How does a small protein grip a surface where greasy side chains lie among charged ones? It has to cover the hydrocarbon without stranding a charge away from water. That was the problem posed by this site on a bacterial mRNA interferase.

The target had this sequence: MQAQSREPARGEVYLCEFDPARGSAQAGTRPAVIVERTAFASVRAKRHVLVAALSSSAKCERLPFCVPVEPGSGTGLRIRSYLNASHLHACSKDRLLRRLGSLPDETLAQVDEALQLMLHL

The starting design was a helical minibinder of 94 residues: MSEELKEEILKELFELIGDEAFEFSPRFILLLHSGYDKLEEGDLEDAYKYLNKASKILVKEKRKNKDGDSEEIEEAYKKLKKIMRKVKSLEASQ

Backbone model:
């Protein structure tokens, strides 16, 4: 069954189910940001969408592609999180469990910059 | 004429972006997105650069998947190279 009645849009934050993965019980659910353009993400026949999983670990701050995401401000996040633009996933739309909110424009602009840097490498 | 070619290229690229066979390579898809955006903006030089980077991803994936999956990657590579040639033709017509 379809988990959502509407299609995802760029910049939205979803609670996503990631494969409980090899050797880790912590794979479960995590917040993630839709980084695919809305024009492509919203196509119903397209069953996967590019996302970046959010982490509460500050270790990515040493990387040039890391964007801090502050809690609140319509994001639906409770704690400061981090987006690593070099670690993206193609996630099934069926695993987008619930929309938590969306990134502020300023934060999404930082994500855009990080993605551009990643693509130039 | 050149607007018709531009629309043709955009349509073909949009279809390639939507191909589920490449969900395993987020960088490939993101490069196609960037190429699409630059093409839409009329920046044919940058559009070509992004598409060329994407084609190199497919070469790398082809080497990794010498078994049965290589036909899908090879077909995508042919489609992308055709798109790239059309971008060059469009650039030359301007």

All structures and all shifts in binding described here came from computation, and none was checked by experiment.

The first candidate changed tyrosine 36 to leucine in the binder's second helix. The starting design had no reliable placement on the target, so the tyrosine had no assignable partners. The calculation disfavored the substitution. The binder's position remained uncertain, leaving no contacts to explain why.

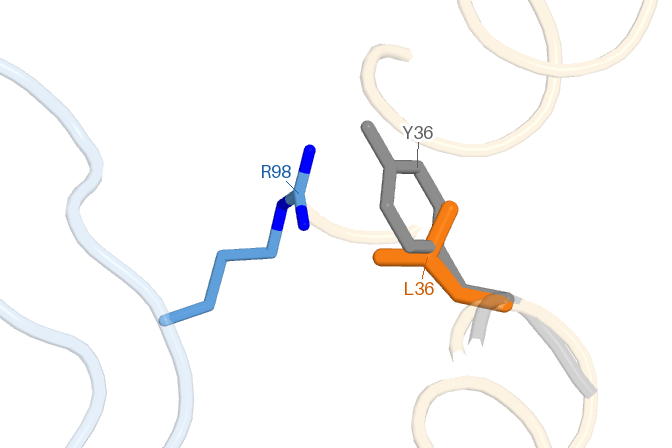
Tyrosine 36 to leucine near target Arg98, with the old binder laid onto the new pose, the old side chain gray, the new one orange and target residues blue. In every panel, a dashed line is a polar contact in that particular model; the text counts only contacts that most of the models share.

The next candidate changed aspartate 37 to glycine, one position along and equally without known partners. Predicted binding hardly moved, and the binder still found no definite seat. The starting sequence remained the working design.

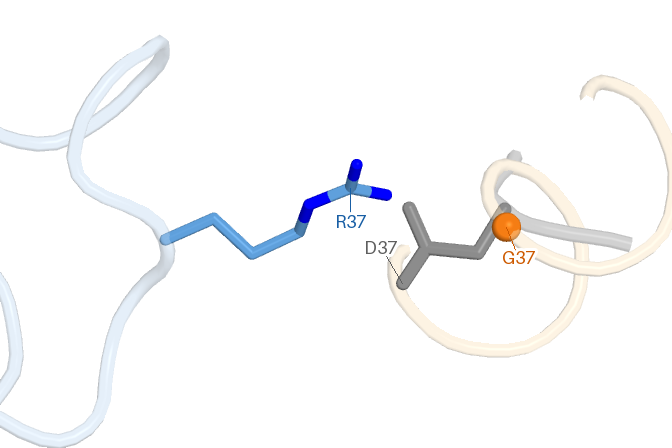
Aspartate 37 to glycine, with target Arg37.

In the first helix came glycine 18 to valine, again with no earlier contacts to go on. This candidate was expected to be a far stronger binder and became the working design. It took up a defined position, with the valine against the target's Val43 and Lys46. Valine probably supplied a nonpolar surface that glycine lacked, and may also have stiffened the helix.

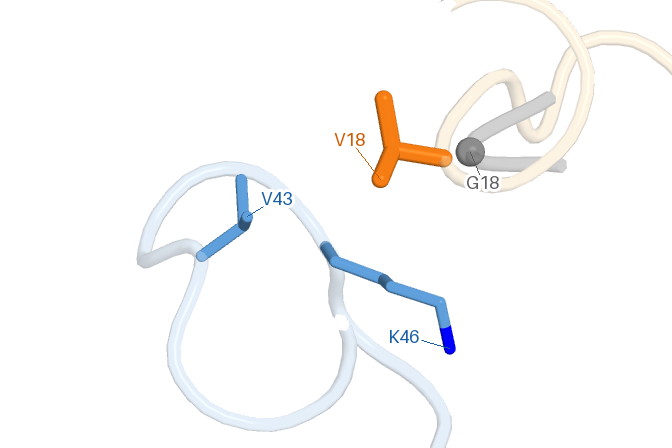
Glycine 18 to valine, with target Val43 and Lys46.

Glutamate 20 to arginine altered the following loop, where the glutamate lay against the target's Lys46 and Arg47 and hydrogen-bonded to the backbone of Arg47 and His48. The substitution was predicted to be damaging. Arginine found no lasting partner, plausibly because its charge faced two positive residues. Elsewhere, binder Phe22 and Ile29 reached target His48 and Leu50, respectively, while binder Tyr50 left target Leu119.

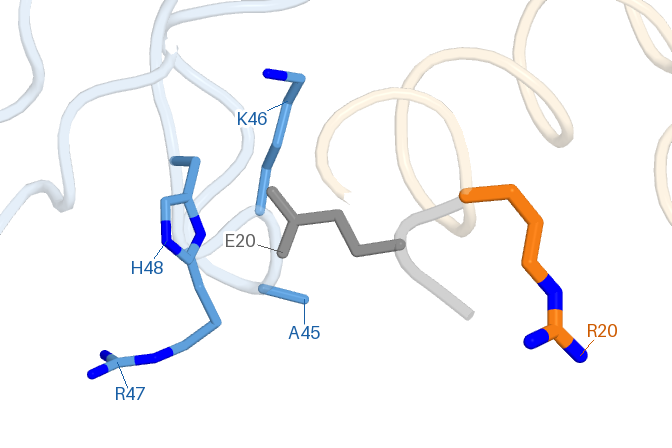
Glutamate 20 to arginine, with target Ala45, Lys46, Arg47 and His48.

What about glutamate 20 to threonine, which put the same contacts at stake with a neutral residue? The calculation disfavored it heavily, and the binder could no longer be placed reliably. Together, the two replacements suggested that this position needed glutamate's reach and negative charge, so glutamate stayed.

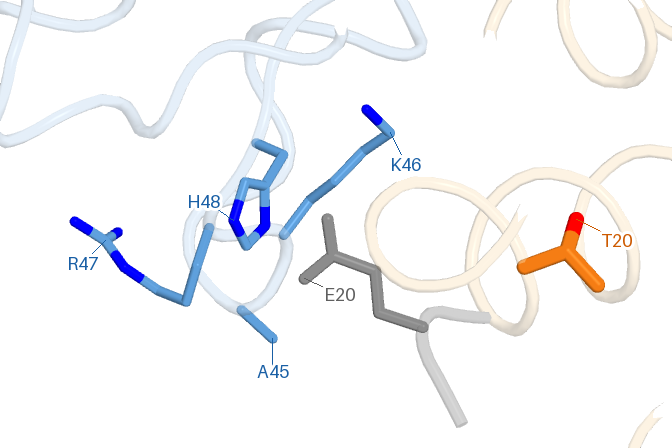
Glutamate 20 to threonine, laid onto the earlier design's pose, with target Ala45, Lys46, Arg47 and His48.

Glutamate 23 to aspartate shortened a loop residue that formed a salt bridge with the target's Arg22. This was predicted to be tolerated, without benefit, and was not kept. Aspartate preserved the bridge, and binder Glu20 gained contact with target His48. Apparently either length of acid would serve.

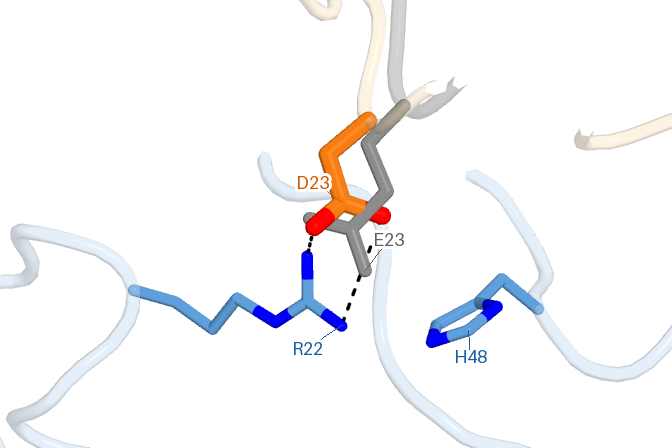
Glutamate 23 to aspartate, with target Arg22 and His48.

Leucine 31 to isoleucine reshaped a second-helix side chain resting on the target's Leu119. A weaker binder was expected. Isoleucine only grazed that leucine, and binder Tyr50 lost contact with it too. Branching next to the backbone may have fitted this helix poorly.

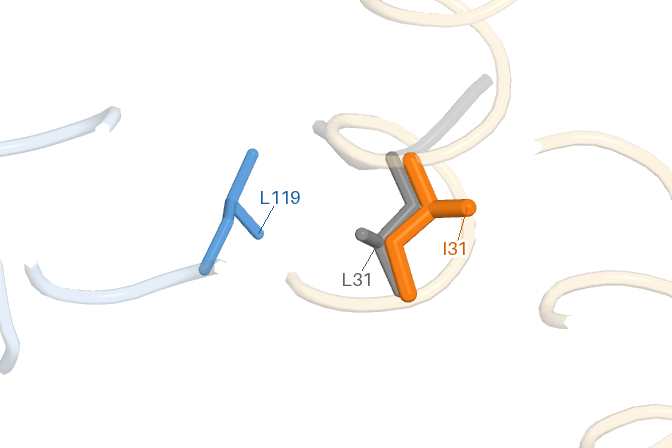
Leucine 31 to isoleucine, with target Leu119.

Next door, leucine 30 to glutamate replaced a residue nestled against the target's Leu50 and Leu119. The predicted damage was severe, and no dependable binding arrangement remained. A carboxylate among leucines would likely have to shed its water with nothing to compensate. The working design retained both Leu30 and Leu31.

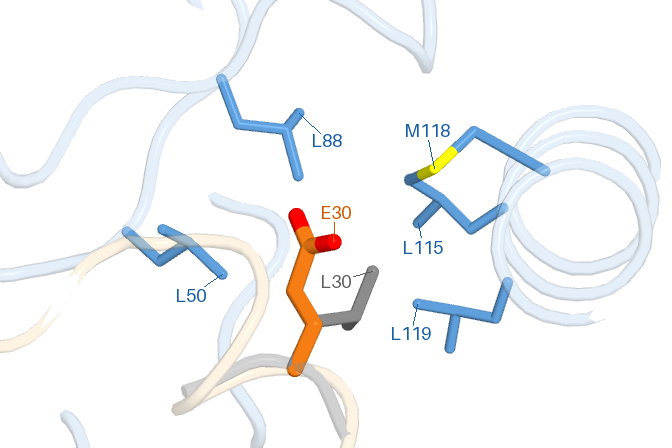
Leucine 30 to glutamate, laid onto the earlier design's pose, with target Leu50, Leu88, Leu115, Met118 and Leu119.

A helical turn further on came histidine 33 to asparagine, where the ring had leaned on the target's Glu36 and Phe40. The calculation strongly favored this candidate, making it the working design. Asparagine kept both contacts and added hydrogen bonds to target Glu36 and the backbone of target Arg37. Binder Val18 also reached target Phe40, and binder Ile29 met target Leu50. The compact amide probably satisfied polar groups while letting the helices settle closer.

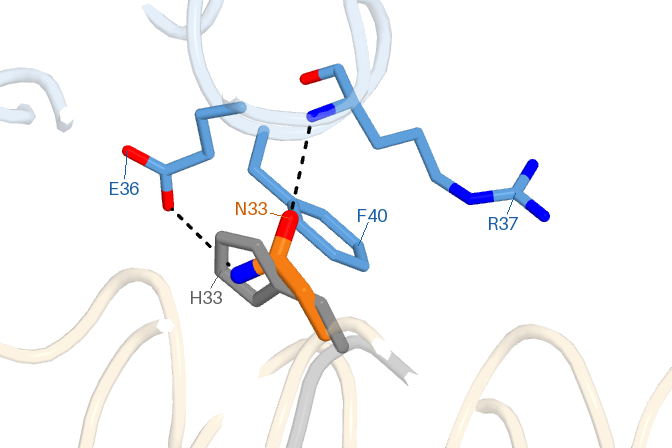
Histidine 33 to asparagine, with target Glu36, Arg37 and Phe40.

Phenylalanine 14 to valine changed a first-helix residue spanning the target's Ala39, Phe40 and Val43. Binding was predicted to weaken, and phenylalanine stayed. Valine reached only Phe40. Some contacts appeared elsewhere, but the losses included binder Asn33's hydrogen bond to target Glu36. The smaller side chain seemed unable to cover this patch.

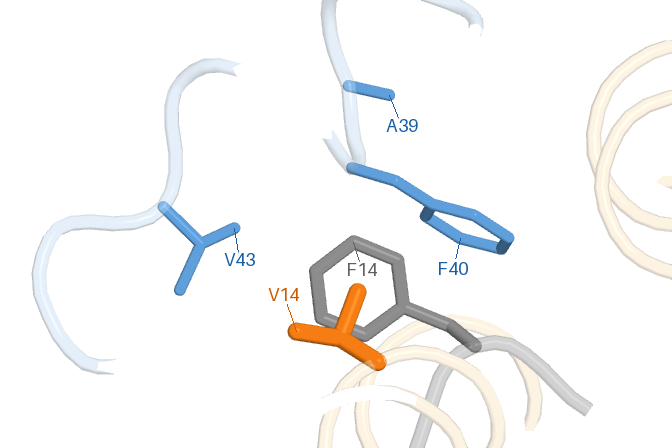
Phenylalanine 14 to valine, with target Ala39, Phe40 and Val43.

Aspartate 37 to glycine then returned, in a design where the aspartate formed a salt bridge with the target's Arg37. This time it was predicted to be advantageous and was carried forward. Glycine scarcely brushed that arginine, which now lay against binder Asn33 instead of binder Tyr36, and binder Glu20 gained a hydrogen bond to target His48. Perhaps the extra room outweighed the bridge, something that could matter only once the binder had a defined seat.

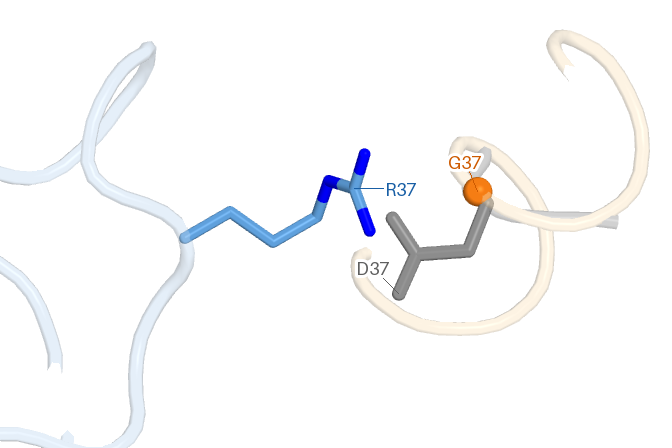
Aspartate 37 to glycine, shown with target Arg37.

Leucine 31 to alanine trimmed the side chain lying on the target's Leu119. The calculation was essentially indifferent, and leucine remained. Alanine made only glancing contact, while binder Arg27 gained target Met118 and binder Val18 lost target Val43. Bulk thus seemed dispensable here, which pointed to shape as isoleucine's problem.

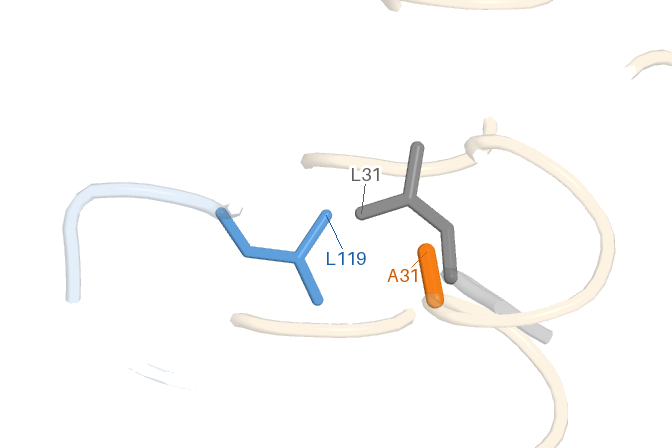
Leucine 31 to alanine, with target Leu119.

Serine 93 to methionine fell in the fourth helix, where serine had no persistent target partner. Expected binding stayed about level, and the substitution was left behind. Although binder Glu20 picked up packing against target His48, methionine itself engaged nothing on the target, presumably being too distant.

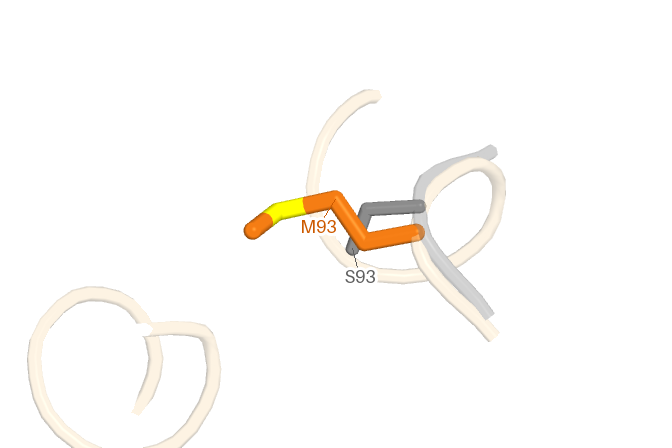
Serine 93 to methionine, with no target residue close enough to draw.

Proline 26 to arginine came near the start of the second helix, where the proline ring sat against the target's Leu88 and His89. The result was expected to be a far weaker binder, and it lacked any trustworthy placement. A long, charged chain was probably hard to accommodate in this largely nonpolar spot.

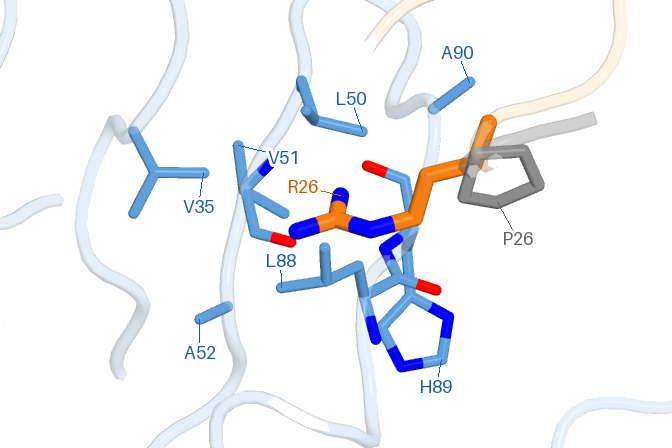
Proline 26 to arginine, laid onto the earlier design's pose, with target residues including Leu50, Leu88 and His89.

Glycine 42 to asparagine changed a binder loop residue that had no regular contact with the target. It was predicted to be neutral and was not adopted. Asparagine found no partner there either, which likely explained the indifference.

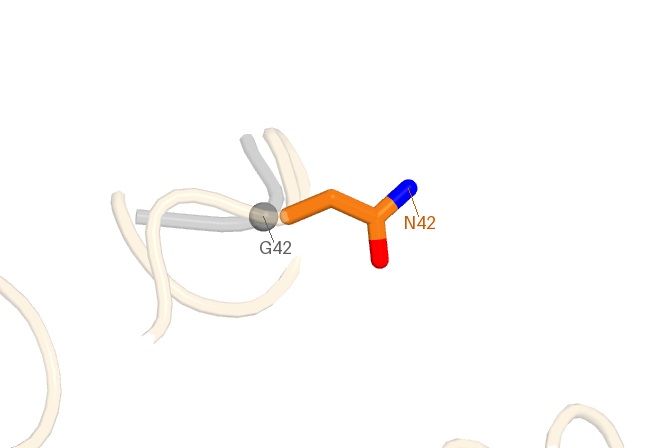
Glycine 42 to asparagine, with no target residue near enough to show.

Proline 26 to valine exchanged the ring touching the target's Leu88 and His89 for another small hydrocarbon. It was disfavored by the calculation. Valine kept both partners and added target Leu50, so the contacts did not explain the result. Given that arginine also fared poorly, proline's constrained backbone may have helped set the start of the helix.

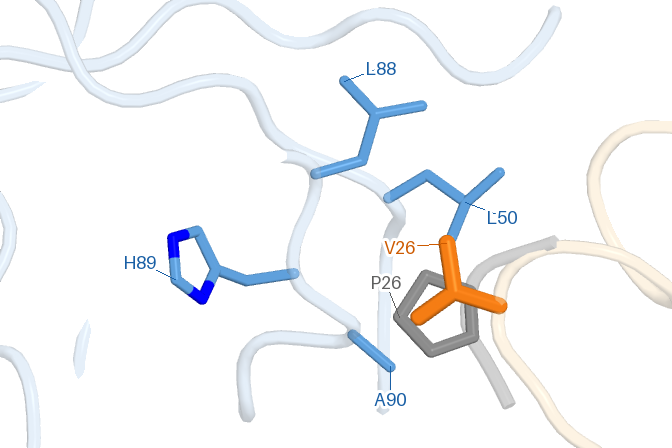
Proline 26 to valine, with target Leu50, Leu88, His89 and Ala90.

The best design overall therefore carried glycine 18 to valine, histidine 33 to asparagine and aspartate 37 to glycine. It was expected to be a far stronger binder than the start, with a confidently modelled interface.

Its sequence was: MSEELKEEILKELFELIVDEAFEFSPRFILLLNSGYGKLEEGDLEDAYKYLNKASKILVKEKRKNKDGDSEEIEEAYKKLKKIMRKVKSLEASQ

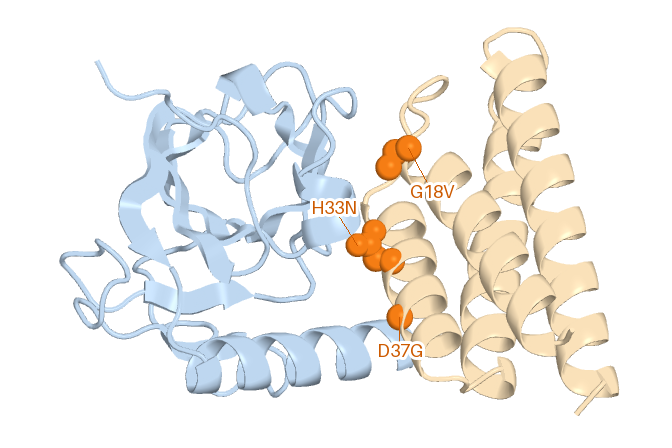
The whole final complex, with the target pale blue, the binder pale orange and side chains that differ from the start as orange spheres.

So what did this target want? The predictions favored hydrophobic cover for two patches. The binder's Phe14, Ile17 and Val18 covered the area around target Phe40 and Val43, with a large ring preferred at 14 and valine over glycine at 18. Binder Leu30 lay among target Leu50, Leu88, Leu115 and Leu119, flanked on its own helix by a compact, rigid Pro26, by Ile29 and by position 31, where leucine or alanine served.

Around those patches, the predictions favored matched polar groups: glutamate at binder position 20 for target Lys46 through His48, either acid at 23 for target Arg22, and a small amide at 33 for target Glu36 and the Arg37 backbone. Once the binder was seated, they preferred glycine at 37, even at the cost of a salt bridge. They argued against arginine or threonine at 20, a charge at 30, isoleucine at 31, a smaller residue at 14 and the loss of proline at 26, and they offered nothing for the substitutions away from the interface.